# Reading the interface of a minibinder against a Coriobacteriales protein

The target is a Tat pathway signal sequence domain protein from Coriobacteriales, and the sequence here may be a single domain of it. Its binding site combines an acidic helical stretch with strands and loops that carry both hydrophobic and polar side chains.

The binder is a helical miniprotein of 66 residues. All structures and binding effects described here are computed predictions, and none has been measured.

Target sequence: MGNLTRRNFVLGSLGVASMFGLAACGGNATTESQELSQEEMLEQAEELDLEAFHEMDSENEAKAKQEYDGKIFRCTAIIGDINPTYVRVGQVILGQFCNTLCVELSEDELASLSKEQEITVCGKFQYVQVESRLVDAFIVE

Starting binder sequence: SFNPGFYMKFSKPIRKMARNALEEIAEAESVEEIEEVIRSFRREYSGPEADEAFENIDKLVEKLLQ

Here is the predicted structure of the unmutated complex.
């Protein structure tokens, strides 16, 4: 569903951003920080309140997108469905899995998970009308 | 074990209602409080989707009180 869009985004960013910032931007690629490192993401991360997000989202999806999309969050939640490319996390209330969020993790991280454990993750919020997700995410101890 | 299919099948307004009801039920200290919570939400939400959510909540409460 969007492989071409991801490739176009990456190519567009490189083609547009780097033509005459080369001397100023060239050093960025060699600092091991082409994007934010995990340490930098953790330092920048806000706490994600899943209940507050879902309450806002149920009342005004446009506002929820505006307030959350693109921000970096740290989130502690209960592990639900574990899939090959993501895990669904959320809150459990009277045995019901609520206030869910998908988290894209590495294959090794996903393979290490068990249902019903509590997990803390950090990632970039990507608003999706059906079910939002954290991308570029990783497990925080 | 939990059932993400149950929660995810509802529209967002009904998911919000169900979550809020479950939270208040979990904090209630008596059967009378649980019954009042459910009664309060039933006054504000109607229709077949809400009815299904309340039937599921009733079943969960019945199991909890066994």
């Amino acid at each position: 569903m969007g492989n071409l869009t991801r490739r176009n985004f990456v190519l567009g960013s490189l083609g547009v951003a780097s033509m005459f910032g080369l001397a100023a931007c060239g050093g960025n690629a060699t600092t091991e920080s082409q994007e934010l490192s995990q340490e930098e993401m953790l330092e920048q991360a806000e706490e994600l309140d899943l209940e507050a997000f879902h309450e806002m989202d149920s009342e005004n999806e446009a506002k929820a997108k505006q307030e959350y999309d693109g921000k970096i969050f740290r989130c502690t939640a209960i592990i639900g469905d574990i899939n090959p490319t993501y895990v669904r996390v959320g809150q459990v209330i009277l045995g019901q899995f609520c206030n869910t969020l998908c988290v894209e993790l590495s294959e090794d991280e996903l393979a290490s998970l068990s249902k019903e454990q509590e997990i803390t993750v950090c990632g970039k919020f990507q608003y999706v009308q059906v079910e939002s997700r954290l991308v570029d995410a990783f497990i925080v101890e | 074990s939990f059932n993400p299919g149950f929660y995810m099948k509802f529209s967002k307004p009904i998911r919000k209602m169900a979550r809020n009801a479950l939270e208040e039920i979990a904090e209630a200290e008596s059967v009378e409080e649980i019954e009042e919570v459910i009664r309060s939400f039933r006054r504000e939400y109607s229709g077949p989707e809400a009815d299904e959510a309340f039937e599921n909540i009733d079943k969960l409460v019945e199991k909890l009180l066994q």

Each trial makes one or two substitutions in the binder and compares the result with the template, the best design up to that point.

## The binder's second helix and N-terminal loop

What does Arg19Asn do in helix 2, where the arginine lies against target Asn99 and hydrogen-bonds to it? The substitution is predicted to be neutral, and the template stays. Asparagine keeps a hydrogen bond to the same partner, which may be enough in this setting.

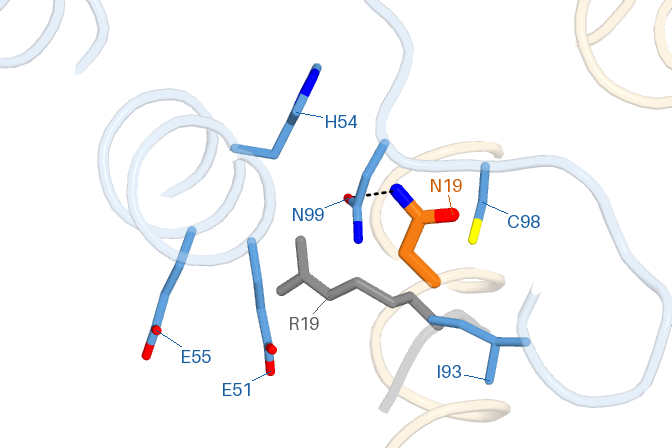
Arg19Asn, with the old side chain in gray, the new one in orange, and target residues including Glu51, Glu55 and Asn99 in blue. In every panel, a dashed line is a polar contact in that particular model; the text counts only contacts that most of the models share.

Binder Pro4 only grazes target Asp81 and Phe97, and binder Ala18 has no lasting contact, so how do Pro4Arg and Ala18Arg fare together? The pair is predicted to be neutral and is not kept. Arg4 forms a salt bridge with target Glu116 but also approaches the target's positive Lys115, while Arg18 hydrogen-bonds to target Gln96. Gains and costs may cancel.

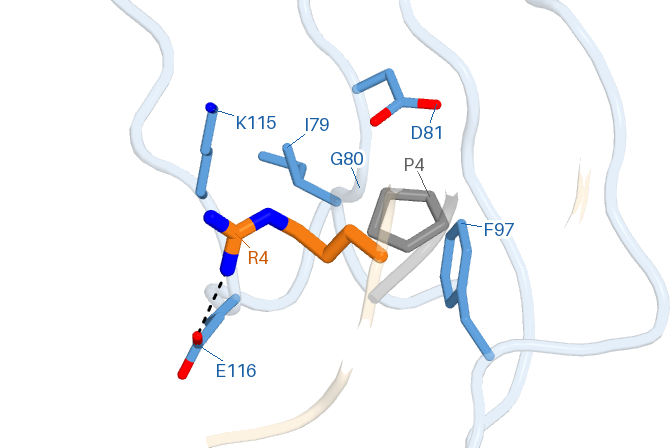
Pro4Arg near target Asp81, Lys115 and Glu116, with the old binder laid onto the new pose.

How about Lys16Arg, where the lysine touches target Ser58 and pairs with target Glu59? Here the prediction is neutral, and lysine stays. Arginine reproduces both contacts, so the two positive side chains appear interchangeable.

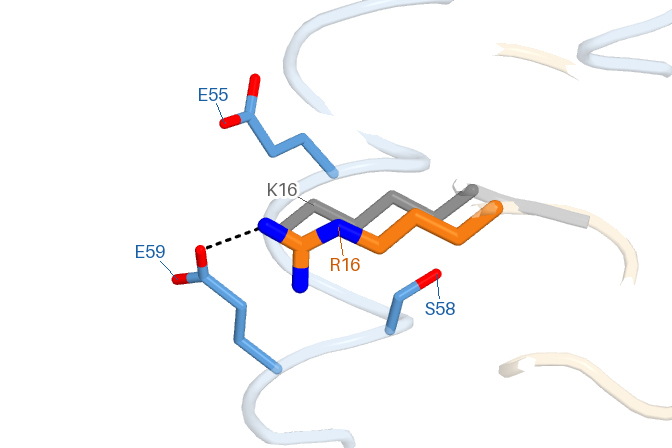
Lys16Arg beside target Glu55, Ser58 and Glu59.

## The target's Leu94 loop and its surroundings

In helix 4, binder Leu60 rests against target Gln96. What follows from Leu60Val? It is predicted to be strongly beneficial, and the variant becomes the template. Valine touches both Leu94 and Gln96 of the target, while binder Leu64 loses contact with that leucine. A shorter hydrophobic side chain probably lets the helix settle more comfortably against the loop.

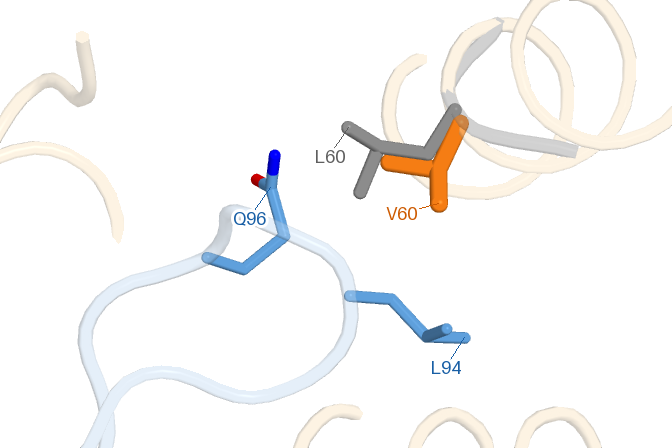
Leu60Val with target Leu94 and Gln96, the old binder superimposed on the new pose.

Binder Leu22 sits among target Ile93, Leu94 and Gln96, so what is the effect of Leu22Phe? The substitution is predicted to be deleterious, and leucine is retained. Phenylalanine meets the same neighbours, so the contacts do not explain the decline.

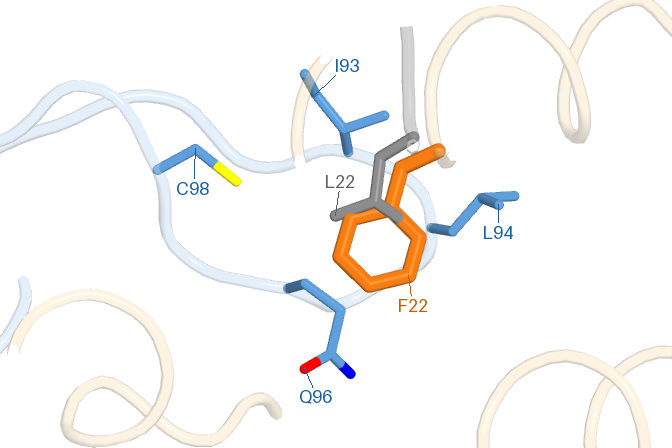
Leu22Phe among target Ile93, Leu94, Gln96 and Cys98.

In the template, Pro4 touches target Phe97, and Glu23 touches target Ile93 while lying near the like charge of target Glu51. What happens with Pro4Arg and Glu23Lys? Together they are predicted to be beneficial, and both are carried forward. Arg4 forms a salt bridge with target Asp81 and contacts target Gly80, Phe97 and Lys115, while Lys23 pairs with target Glu51. Turning repulsion into attraction at position 23 is a plausible reason, but this trial cannot divide the credit.

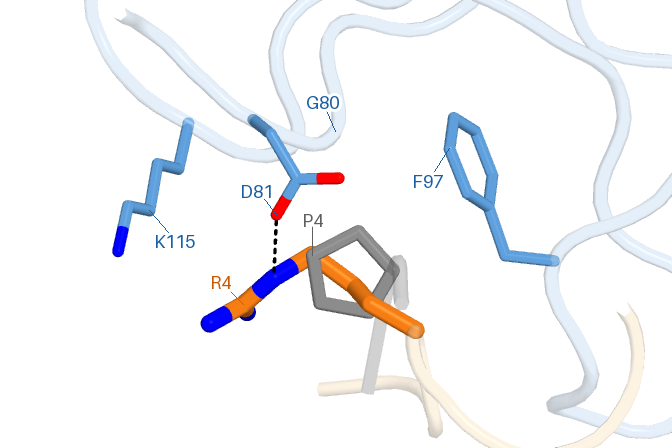
Pro4Arg with target Gly80, Asp81, Phe97 and Lys115.

Binder Phe2 lies among target Ile78, Gly80, Val92, Gly95, Phe97 and Glu116, whereas binder Leu64 now has no regular partner. How does the design respond to Phe2Lys with Leu64Trp? The combination is predicted to be strongly deleterious and is dropped. Trp64 reaches target Leu94, but Lys2 finds no stable contact, and neighbouring binder Asn3 loses its hydrogen bonds. Removing the ring from a largely hydrophobic patch probably loosens the N-terminal loop, although the tryptophan may share the blame.

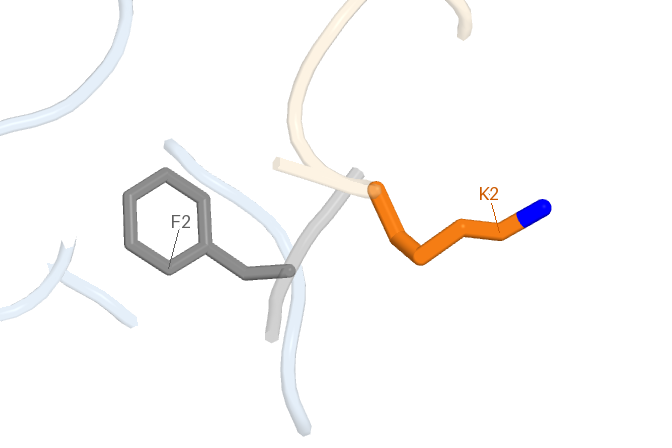
Phe2Lys, with the old binder laid onto the new pose and no target residue close enough to be drawn.

## The target's acidic helix and the strand around Gln96

Binder Lys16 now touches target Ser58 and forms salt bridges with target Glu55 and Glu59. What does Lys16Tyr bring? It is predicted to be beneficial, and tyrosine joins the template. The new residue lies against target His54, Asp57 and Ser58 and hydrogen-bonds to the histidine and aspartate. Covering this helix with a bulky, uncharged side chain seems to be worth more than the salt bridges, which compete with water at an exposed surface.

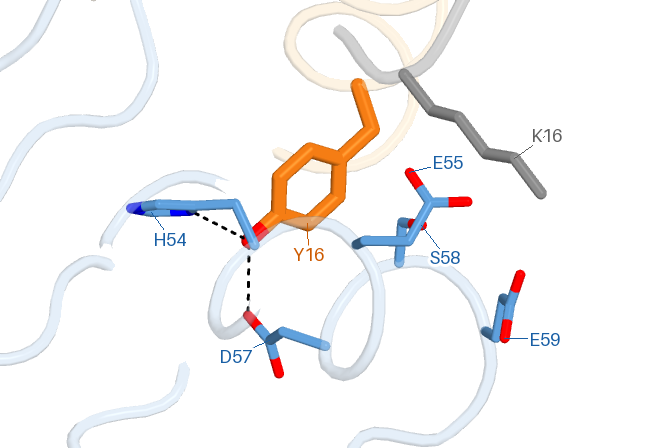
Lys16Tyr beside target His54, Glu55, Asp57, Ser58 and Glu59.

With that tyrosine against target His54, Asp57 and Ser58, where does Tyr16Arg lead? The predicted effect is deleterious, so tyrosine remains. Arginine pairs with target Glu59 and hydrogen-bonds to the backbone of target Ser58, but gives up the histidine and aspartate contacts. This fits its earlier resemblance to lysine.

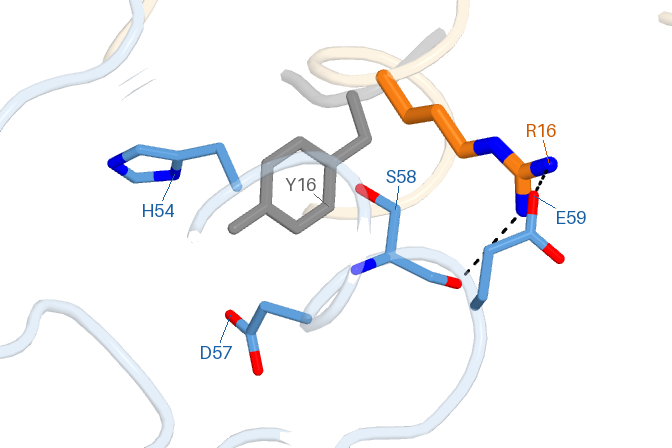
Tyr16Arg with target His54, Asp57, Ser58 and Glu59.

Binder Asn56, in helix 4, hydrogen-bonds to target Gln96. Does Asn56Asp make a difference? It is predicted to be neutral and is not adopted. Aspartate holds no consistent contact with the target, which suggests that the hydrogen bond contributes little.

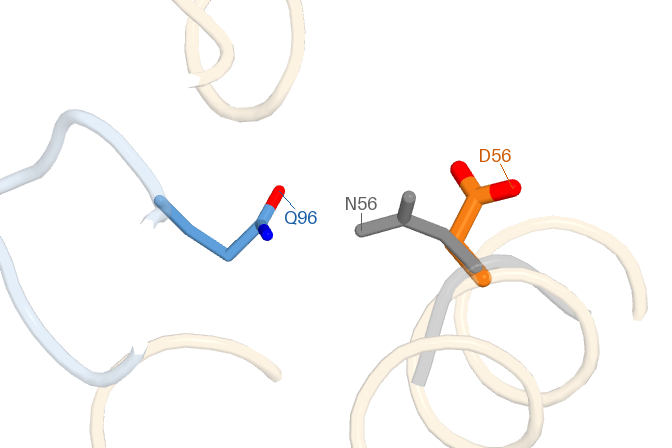
Asn56Asp near target Gln96.

What of Asn3Ile, where the asparagine hydrogen-bonds to target Gln96 and its backbone pairs with that of target Gly95 and Phe97? This substitution is predicted to be deleterious, and the template keeps asparagine. Isoleucine touches target Phe97 without making those hydrogen bonds, and binder Phe2 loses contact with target Ile78, Val92 and Phe97. Asparagine likely supports a loop shape that holds the neighbouring ring in place.

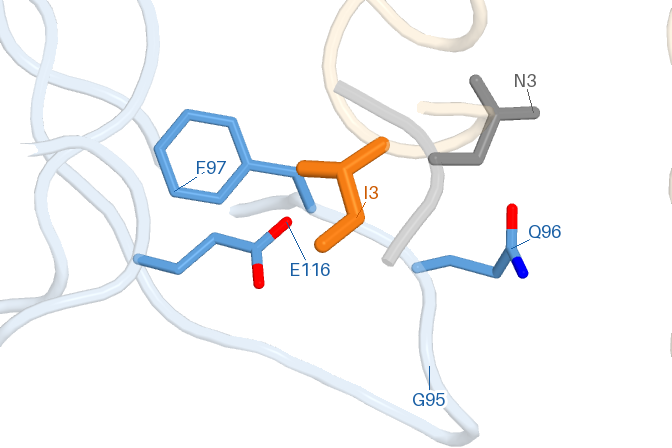
Asn3Ile alongside target Gly95, Gln96, Phe97 and Glu116.

Binder Arg4 has salt bridges to target Asp81 and Glu116, a hydrogen bond to the backbone of target Gly80, and a contact with target Lys115. How does Arg4Leu compare? The exchange is predicted to be neutral, leaving arginine in place. Leucine rests against target Gly80, Phe97 and Lys115. Nonpolar contact and relief from the nearby positive charge may offset the lost polar bonds.

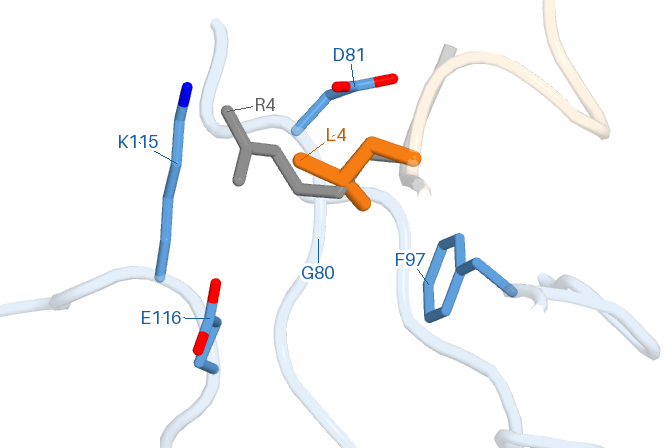
Arg4Leu among target Gly80, Asp81, Phe97, Lys115 and Glu116.

And if Tyr16Leu replaces the ring that covers target His54, Asp57 and Ser58? The outcome is predicted to be neutral, and tyrosine is kept. Leucine leans on target Glu55 and Ser58 without hydrogen bonding. Since it matches tyrosine while lysine and arginine fall short, uncharged bulk appears to matter more here than the hydroxyl group.

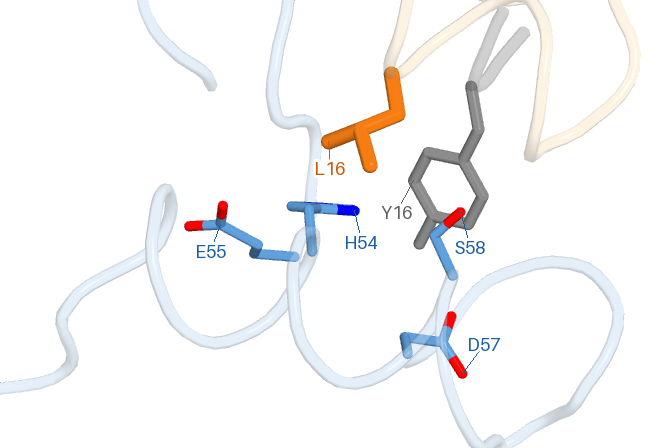
Tyr16Leu beside target His54, Glu55, Asp57 and Ser58.

## Where the binder's second and fourth helices meet the target

What does Leu22Tyr do at the position facing target Ile93, Leu94 and Gln96? It is predicted to be neutral, so the template is unchanged. Tyrosine keeps those neighbours and also reaches target Cys98. That extra contact might be why it fares better than phenylalanine, and ring size alone cannot explain both results.

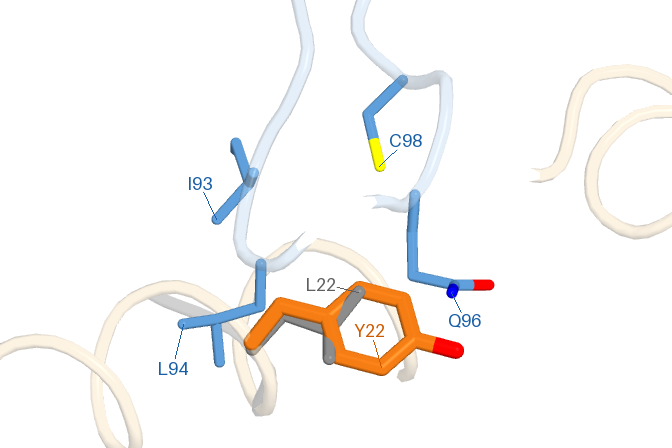
Leu22Tyr with target Ile93, Leu94, Gln96 and Cys98.

Binder Arg19 now forms salt bridges with target Glu51 and Glu55, touches target His54, and hydrogen-bonds to target Asn99 and the Glu51 backbone. How does Arg19Asn fare on this template? It is predicted to be deleterious and is set aside. Asparagine keeps the bond to target Asn99 and touches target Cys98, while binder Leu22 loses contact with target Leu94. A small disturbance of the wider interface may contribute, though the cause is uncertain. The same substitution is neutral in the starting design, so its effect depends on the rest of the binder.

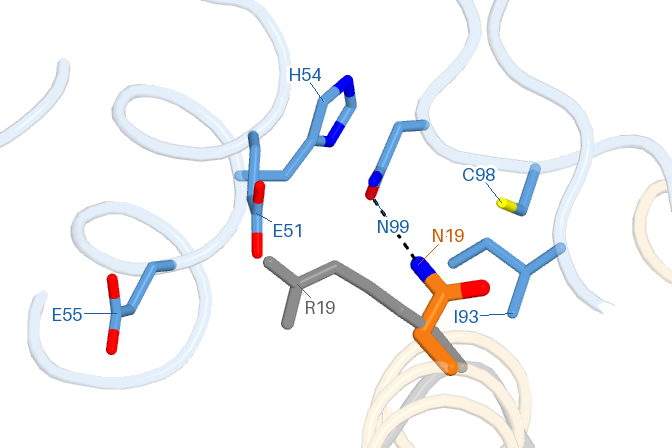
Arg19Asn near target Glu51, His54, Glu55, Cys98 and Asn99.

Binder Arg4 pairs with target Asp81 and Glu116, and binder Arg19 with target Glu51 and Glu55. What comes of combining Arg4Val and Arg19Lys? The predicted result is neutral, and neither is carried forward. Val4 touches only target Gly80, while Lys19 keeps a salt bridge to target Glu51 and lies along target Ile93, Cys98 and Asn99. Neither arginine appears essential, although opposing effects could be hidden in the pair.

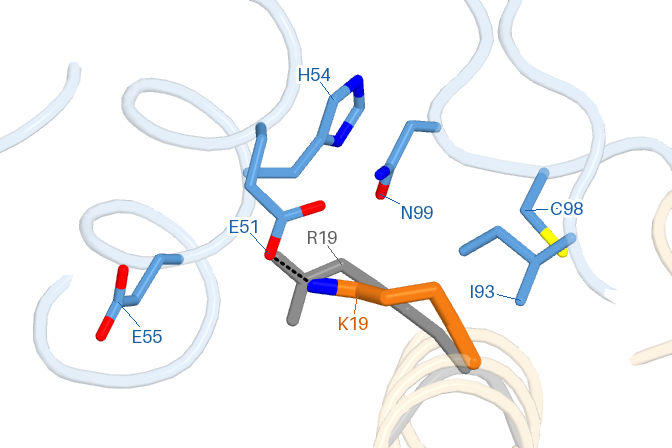
Arg19Lys with target Glu51, Ile93, Cys98 and Asn99.

How does Leu22Glu affect a design whose leucine meets target Ile93, Leu94 and Gln96? It is predicted to be strongly deleterious, and leucine stays. The variant cannot be placed reliably on the target, so its contacts are unknown. A likely reason is the cost of stripping water from a carboxylate beside hydrophobic side chains that offer no countercharge.

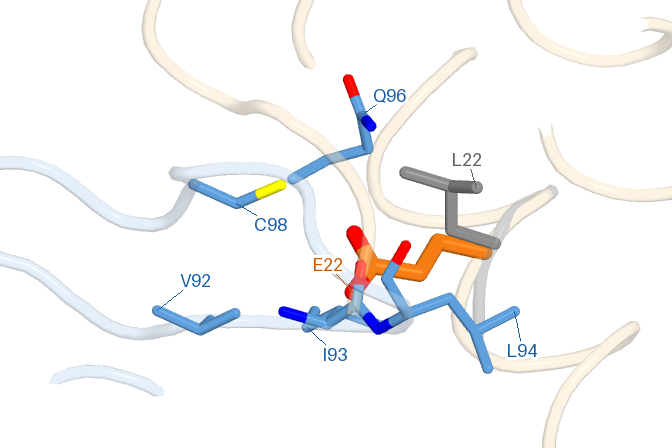
Leu22Glu near target Val92, Ile93, Leu94, Gln96 and Cys98, with the variant laid onto the earlier design's pose.

What about Arg19Ala, given that the arginine reaches target Glu51, His54, Glu55 and Asn99? The substitution is predicted to be neutral, and the template keeps arginine. Alanine touches only target Cys98, so the arginine's polar network seems to add little overall. Lost salt bridges alone therefore cannot explain the asparagine result, because alanine loses them too.

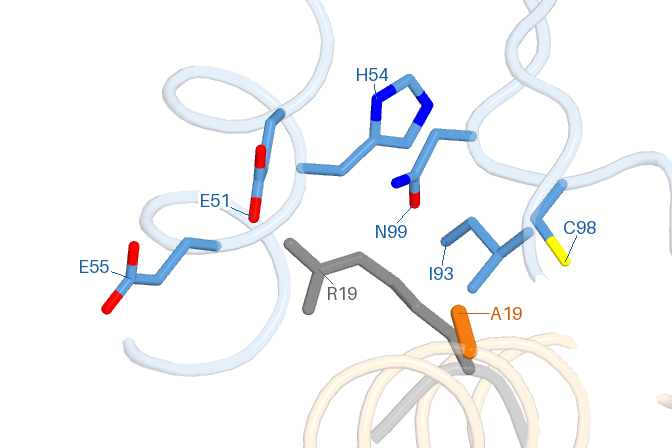
Arg19Ala beside target Glu51, His54, Glu55, Cys98 and Asn99.

Binder Val60 sits against target Leu94 and Gln96. What is the consequence of Val60His? The effect is predicted to be strongly deleterious, so valine is retained. Histidine contacts target Leu94 and Gly95 and hydrogen-bonds to that leucine's backbone, but no longer touches target Gln96. Together with the weaker showing of leucine at position 60, this suggests a tight space suited to a compact nonpolar side chain.

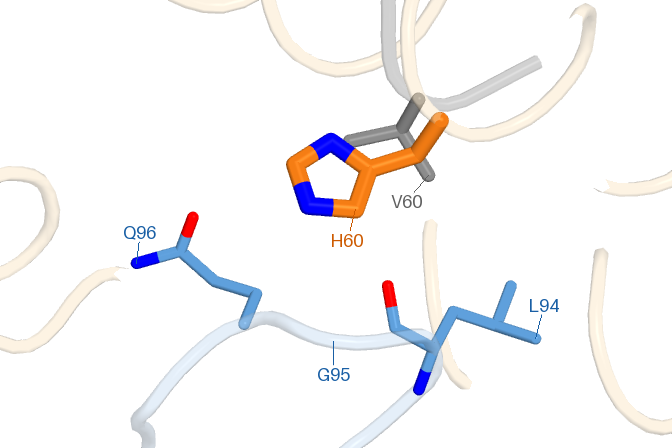
Val60His with target Leu94, Gly95 and Gln96.

## The whole interface

The best design of the series carries Pro4Arg, Lys16Tyr, Glu23Lys and Leu60Val. Relative to the starting binder, this set is predicted to be strongly beneficial.

Final binder sequence: SFNRGFYMKFSKPIRYMARNALKEIAEAESVEEIEEVIRSFRREYSGPEADEAFENIDKVVEKLLQ

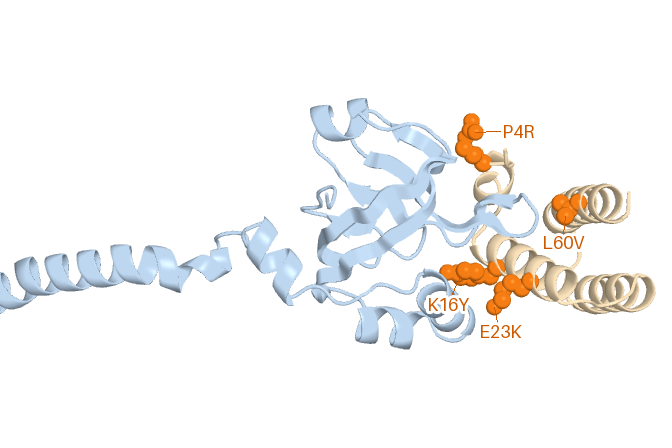
The final complex, with the target in pale blue, the binder in pale orange, and side chains that differ from the start as orange spheres.

Above all, the predictions favor a close hydrophobic fit around the target's Leu94 loop. Binder position 60 does best with compact valine, and far less well with leucine or histidine. Position 22 suits leucine and tolerates tyrosine, but phenylalanine and especially glutamate are to be avoided. In the binder's N-terminal loop, the predictions favor keeping Asn3 bonded to target Gly95, Gln96 and Phe97. They also support an aromatic Phe2, though its replacement is seen only as part of a pair.

Along the target's acidic helix, the favored choice at binder position 16 is a bulky, uncharged residue such as tyrosine or leucine. Lysine at position 23, facing target Glu51 and Glu55, is favored in combination with Arg4. Binder positions 4, 19 and 56 are more permissive than their polar contacts suggest, although asparagine at 19 is disfavored in the final setting. Overall, the predictions favor securing side-chain fit and the loop's backbone pairing first, and caution against trading either for an extra hydrogen bond or charge.